Client: Which surface of the target does this binder cover?

Consultant: It lies across a sheet of strands on bacterial small ribosomal subunit protein uS11 and reaches the neighboring loops and helices. The patch mixes nonpolar side chains with histidines and lysines.

Client: Here is the target: MAKKNKKVVTQGIAHIHSTYQNTIVSFSDLKGNVFAWSSSGAIGYKGTKKKTPYAAGLAAAAAVEKAKEFGLKEVSILVKGVGPGKSTARKQIETSGFTIKDVKDVTPTPHNGTRPPKKILKREK

And the starting design, a 94-residue minibinder: PRLSRRMRRRVRRILGQEYVDEYESATEENASEVLVEMMAHAQGYVDENDFSPRKVRRLRRLVRRYRRRMEDGEPVTVGDLRRFRDELVDVDDQ

In silico complex, binder last:
């Protein structure tokens, strides 16, 4: 019989946020509402083990399993951060049977957004 | 949502400066992603510190409550981020 009260999401966005401390993988619909997620810490790793590419891959696999329960078929991947699990988590998603629509790295680039100081003399005399 | 100077310092201590910035720039469109980030960092805060068993249980219960609401399909609002923040800071004051 049909399952009731369960959201169905066939197109979505995979969000990978990999930091030095942790890798977080979440899946959202196209409006940005997250419906499935996991992280290296959530699967039980702590400390140095949490920071490994292996832990990131397991976190991605766990999130993928949850996302597939919603009927997810097509995924755009957004990757953020500079952590060591970034590419491993992405590969896990890419090999999970989804149609991959796009992969983008949206890591904010650190930069000095301030211009060199200008003299205030522009004002006046 | 904006944080007062006092609240910003407390949130920074628990979650780190990067996540203060993400919280302050949160909108209804990305609130659920921000909540996932906040929950993950709260869990890390518990795991990286040697807190009393009571404090550990309270922090884990807080995270579990919000995780269950999301798993039940409840939409996440900016108001939910404020409530999670307030509860997290309250537990941290123990």

How do they meet?

Consultant: Every structure and binding outcome here is computed, with nothing measured experimentally. Binder helix 3 makes most of the contacts, covering target H15, H17, I24, V34 and W37, with help from helices 2 and 4.

Client: The first candidate is E33L, in helix 3, where the glutamate rests against target H15. What happens?

Consultant: Predicted affinity rises, and this becomes the current lead. L33 keeps the contact with target H15 and adds V34. Leucine probably suits this partly nonpolar spot better than a carboxylate, which is costly to shield from water.

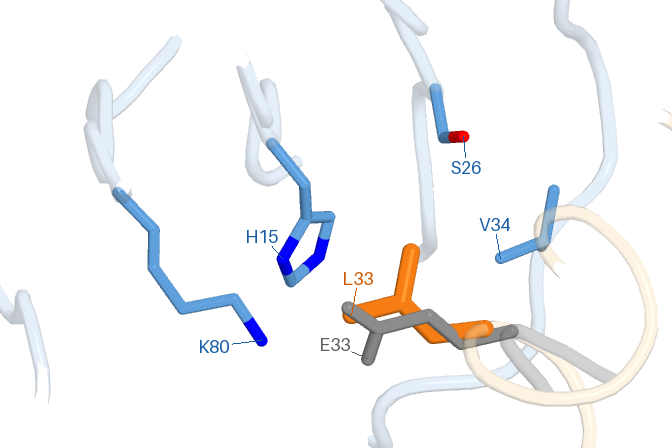
E33L beside target H15, S26, V34 and K80, with the old side chain gray, the new one orange and target residues blue. Here and below, any dashes link polar atoms that lie close in one sampled model; the description keeps to bonds found in a majority of the models.

Client: What about S32L+E37T+R67M? In helix 3, S32 hydrogen-bonds to the backbone of target G32 and V34, while E37 hydrogen-bonds to target H17 and touches I24. R67, in helix 4, lies against target W37.

Consultant: The combination is predicted to destabilize the complex severely, so the lead stands. No reliable binding arrangement emerges. Lost hydrogen bonds may contribute, but no single edit can be blamed.

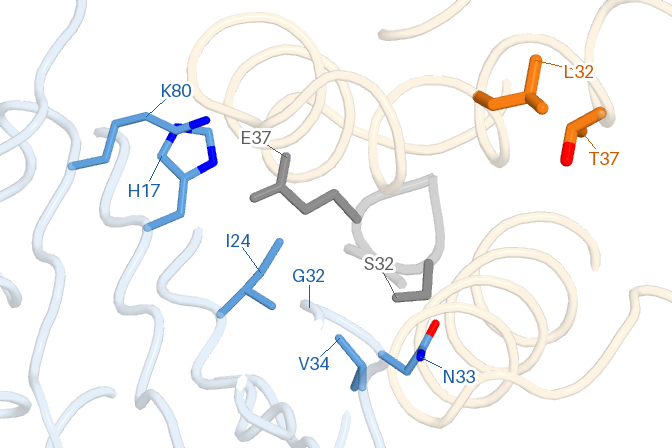
S32L and E37T, laid onto the earlier design's pose, near target H17, I24, G32 and V34.

Client: How does D72F fare? This helix 4 aspartate has no lasting contact with the target.

Consultant: Predicted affinity holds about level, and the edit is not kept. F72 reaches target N5, while binder M70 loses contact with target W37. A contact near the target's possibly flexible chain end may be worth little.

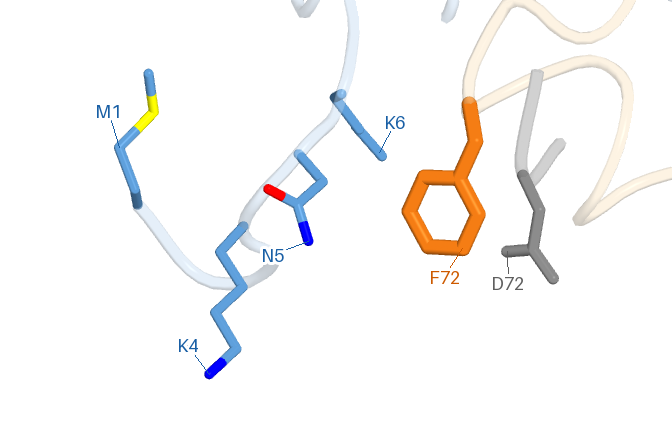
D72F with target M1, K4, N5 and K6.

Client: And S32W+A40T+H41N, all in helix 3? S32 bonds to the target backbone, A40 sits against target I24, and H41 just grazes target Q21.

Consultant: This is expected to reduce affinity sharply, and it is set aside. The binder can no longer be placed with confidence. Tryptophan may be too large for the serine's spot against the backbone, though the other edits could also matter.

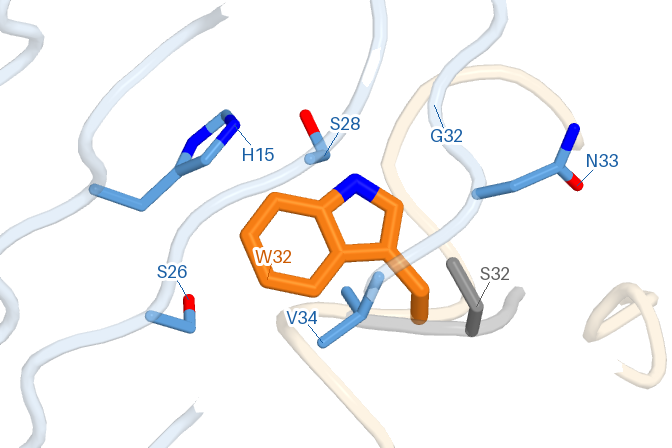
S32W among target H15, S26, G32, N33 and V34.

Client: What does Y19I do? The tyrosine, in helix 2, only brushes target H17, T19 and I24.

Consultant: It is predicted to strengthen binding and joins E33L in the current lead. I19 has no persistent target contact. Binder E37 loses its contact with target I24, binder M70 loses target W37, and binder R67 comes near the like charge of target K66. These changes don't explain the gain; perhaps removing a bulky ring lets the helices settle better.

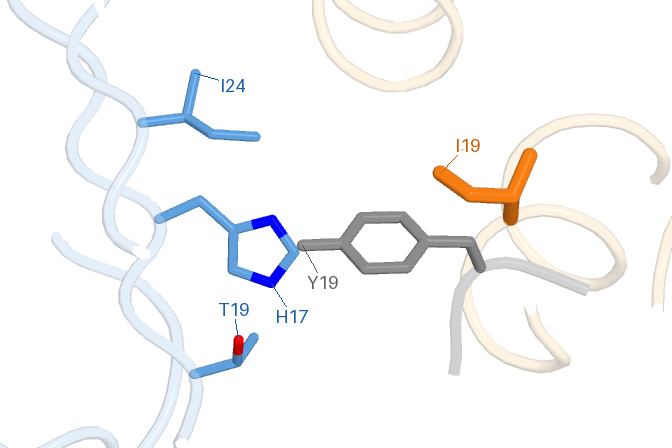
Y19I near target H17, T19 and I24.

Client: Then R67V? The arginine lies on target W37, close to the positive charge of target K66.

Consultant: The predicted effect is about neutral, so the lead keeps arginine. Valine removes the charge but hardly reaches target W37. Relieved repulsion might offset lost packing, or neither may matter much.

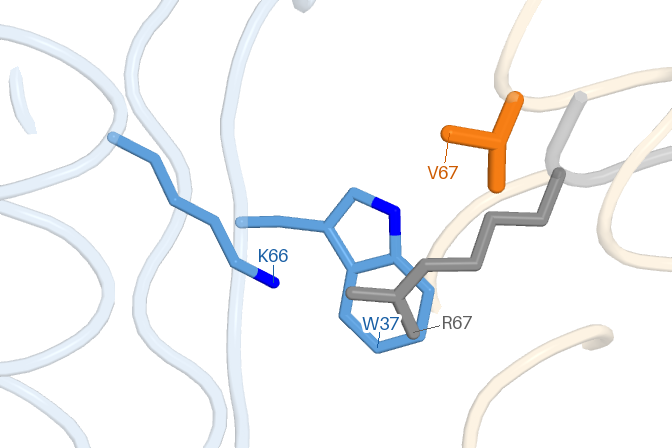
R67V beside target W37 and K66.

Client: What if that same arginine, next to target W37 and K66, undergoes R67Q?

Consultant: Predicted affinity again stays about the same, and the lead is unchanged. Q67 still rests on target W37, while binder D47 loses a contact with target K46. Removing the charge brings no gain even with packing retained, which suggests the repulsion is minor.

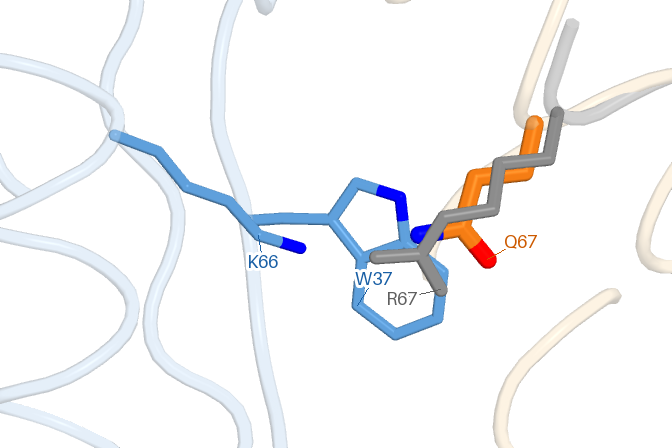
R67Q beside target W37 and K66.

Client: How about S32V alone? The serine touches target V34 and hydrogen-bonds to the backbone of target G32 and V34.

Consultant: It is predicted to weaken binding, so serine stays. V32 still touches target V34, but the hydrogen bonds vanish and the binder shifts. Binder E18 now bonds to target T19, binder E37 meets target I24, and binder D47 leaves target K46. The small hydroxyl side chain probably fixes the helix's position in a way valine cannot.

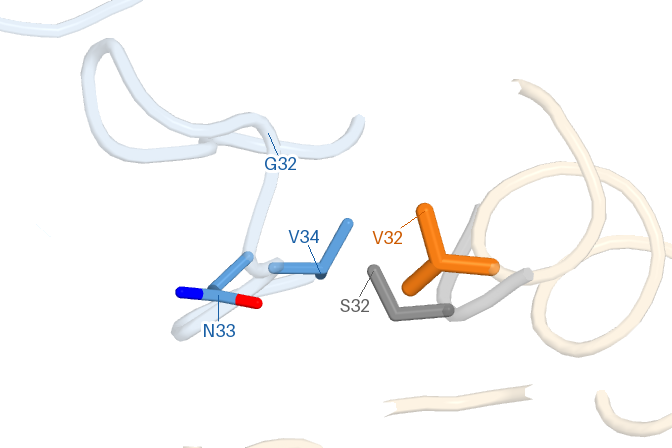
S32V against target G32, N33 and V34.

Client: What does D72A do? That aspartate in helix 4 has no lasting target contact.

Consultant: Predicted affinity is essentially unchanged, and the edit is dropped. Alanine finds no steady partner either, so this position appears to contribute little.

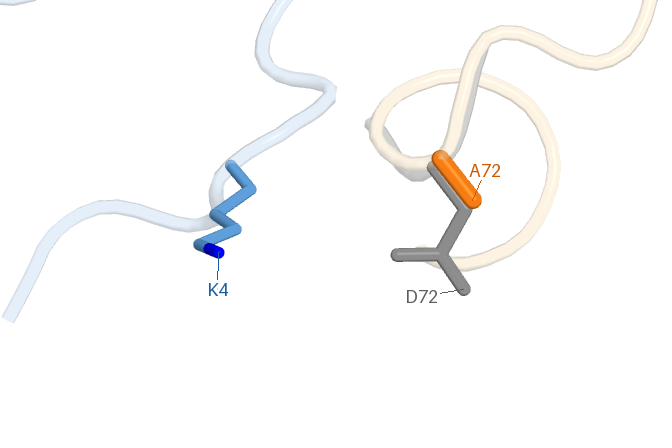
D72A near target K4.

Client: What comes of E29G+G44L+D72S? Loop residue E29 skims target K31 and G32, G44 in helix 3 scarcely meets target K50, and D72 has no regular partner.

Consultant: Together they are predicted to stabilize the complex, and all three enter the current lead. L44 nestles against target N22 and K50, while G29 remains marginal and S72 makes no lasting contact. Binder E71 gains a salt bridge to target K66, and binder D47 loses target K46. Leucine filling space beside the hydrocarbon stem of target K50 is a plausible cause, but this candidate does not isolate it.

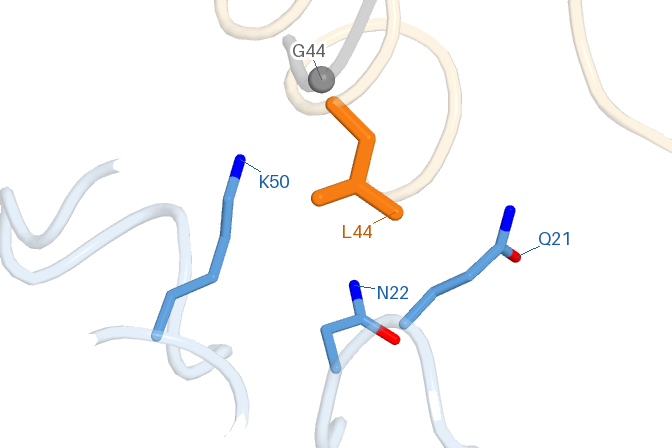
G44L beside target Q21, N22 and K50.

Client: What about L33V+E37K+E48D, in helix 3? L33 contacts target H15 and V34, E37 hydrogen-bonds to target H17, and E48 lies along target K50 in a salt bridge.

Consultant: Predicted affinity falls, and none of these edits is kept. V33 retains both of leucine's partners, and D48 keeps the salt bridge without the packing. K37 touches target H17 and I24, but loses the hydrogen bond and brings positive charge near target K80. That reversal is a likely cost, although the shorter side chains may share the blame.

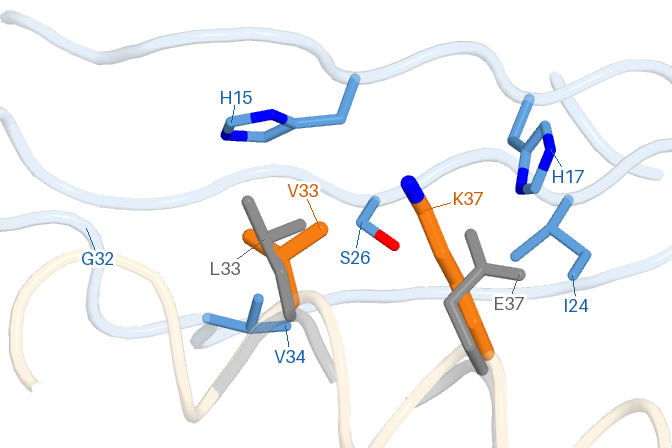
L33V and E37K with target H15, H17, I24 and V34.

Client: And E37F alone, replacing the glutamate that bonds to target H17?

Consultant: The predicted effect is negative, so glutamate remains. F37 lies against target H17 and I24 without a hydrogen bond. Binder E18 also loses its bond to target H17, and binder E71 its bridge to target K66. Nonpolar contact apparently cannot replace the polar pairing around this histidine.

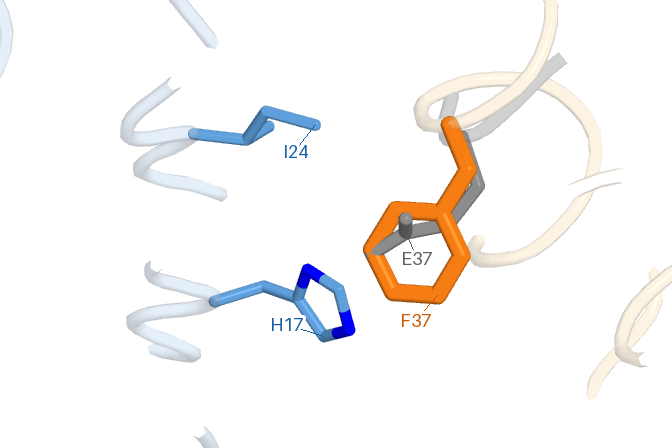
E37F against target H17 and I24.

Client: What does R67E give? The arginine still sits on target W37, near target K66.

Consultant: There is little change in predicted affinity, and the lead stands. E67 touches and hydrogen-bonds to target W37 and forms a salt bridge with target K66. These look attractive, but competition from water may cancel their benefit. With valine, glutamine and glutamate all about neutral, the position seems tolerant.

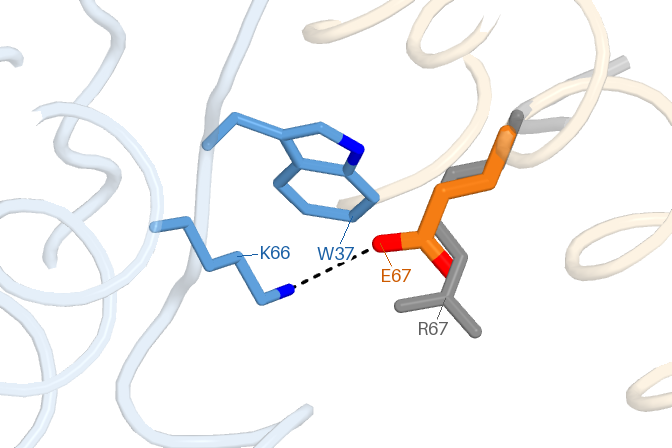
R67E beside target W37 and K66.

Client: How does S32D+V36K+M70V do? S32 contacts target N33 and bonds to the V34 backbone. V36, in helix 3, rests on target V34 and W37, and M70, in helix 4, on target V34.

Consultant: It is predicted to weaken binding greatly and is discarded. No dependable placement of the binder remains. Burying charges against backbone and nonpolar side chains is probably costly, but the edits' effects cannot be separated.

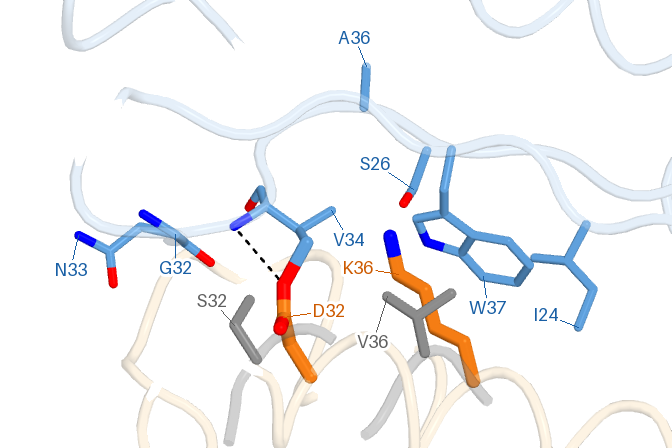
V36K and S32D near target G32, N33, V34 and W37.

Client: What of E22D+A40L+Q43F? E22, in helix 2, forms a salt bridge with target K80. In helix 3, A40 meets target I24, and Q43 lightly brushes target W37, S39 and A42.

Consultant: Predicted affinity falls steeply, leaving the lead as it is. The arrangement is too uncertain to read contacts from. Larger side chains may crowd the sheet, and aspartate may reach the lysine less easily.

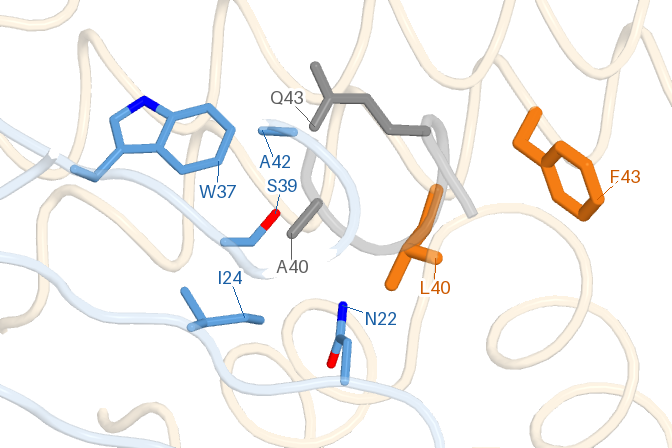
A40L and Q43F, laid onto the earlier design's pose, near target N22, I24, W37, S39 and A42.

Client: And A40W by itself, at the alanine facing target I24?

Consultant: It is expected to reduce affinity markedly, so alanine stays. W40 contacts target N22 and I24, but the binder shifts. Binder M70 gains target W37, while binder R67 and E71 lose their interactions with target K66. The large ring probably displaces a helix that alanine allows to sit close.

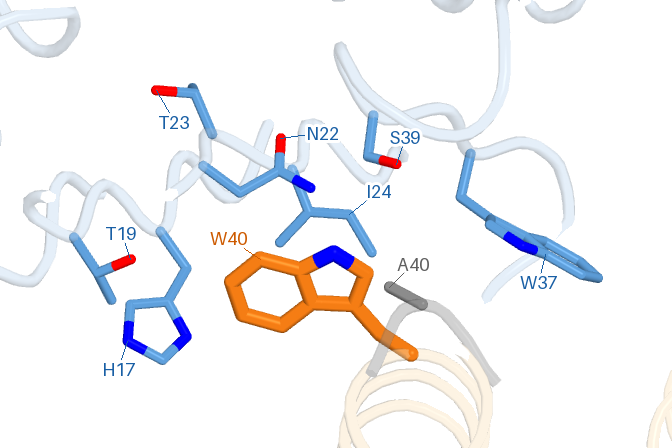
A40W among target H17, N22, I24 and W37.

Client: Which design is best overall?

Consultant: The current lead, carrying Y19I+E29G+E33L+G44L+D72S. Its predicted binding is far better than the starting design's, and its interface is modelled with confidence.

Its sequence is: PRLSRRMRRRVRRILGQEIVDEYESATEGNASLVLVEMMAHAQLYVDENDFSPRKVRRLRRLVRRYRRRMESGEPVTVGDLRRFRDELVDVDDQ

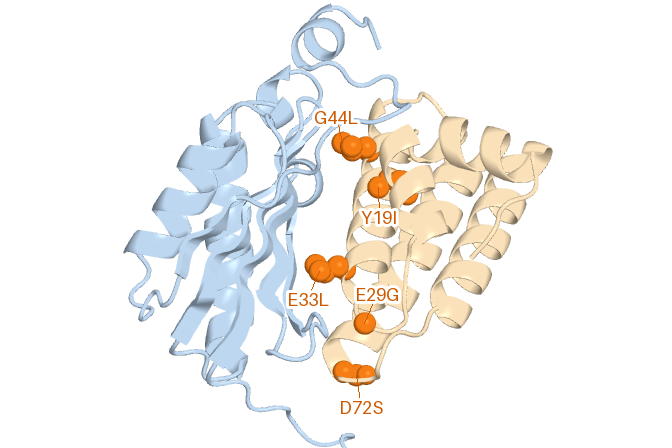
The final complex, with the target pale blue, the binder pale orange and side chains that differ from the start as orange spheres.

Client: What does this target want from a binder?

Consultant: The predictions favor a closely seated helix 3 with a largely nonpolar face: L33 on target H15 and V34, V36 on target V34 and W37, M39 on target W37, and probably L44 by target N22 and K50. They favor small residues at the tight spots, with S32 bonding to the target backbone and A40 over target I24.

Glutamates surround that core. Binder E18 and E37 bond to target H17, while binder E22, E48 and E71 pair with target K80, K50 and K66, respectively, though those bridges are not tested alone. Isoleucine is preferred to tyrosine at binder position 19, and positions 67 and 72 are permissive. The predictions argue against bulk at binder positions 32 and 40, against giving up the hydrogen bonds at 32 and 37, and, less certainly, against charges on the nonpolar patch.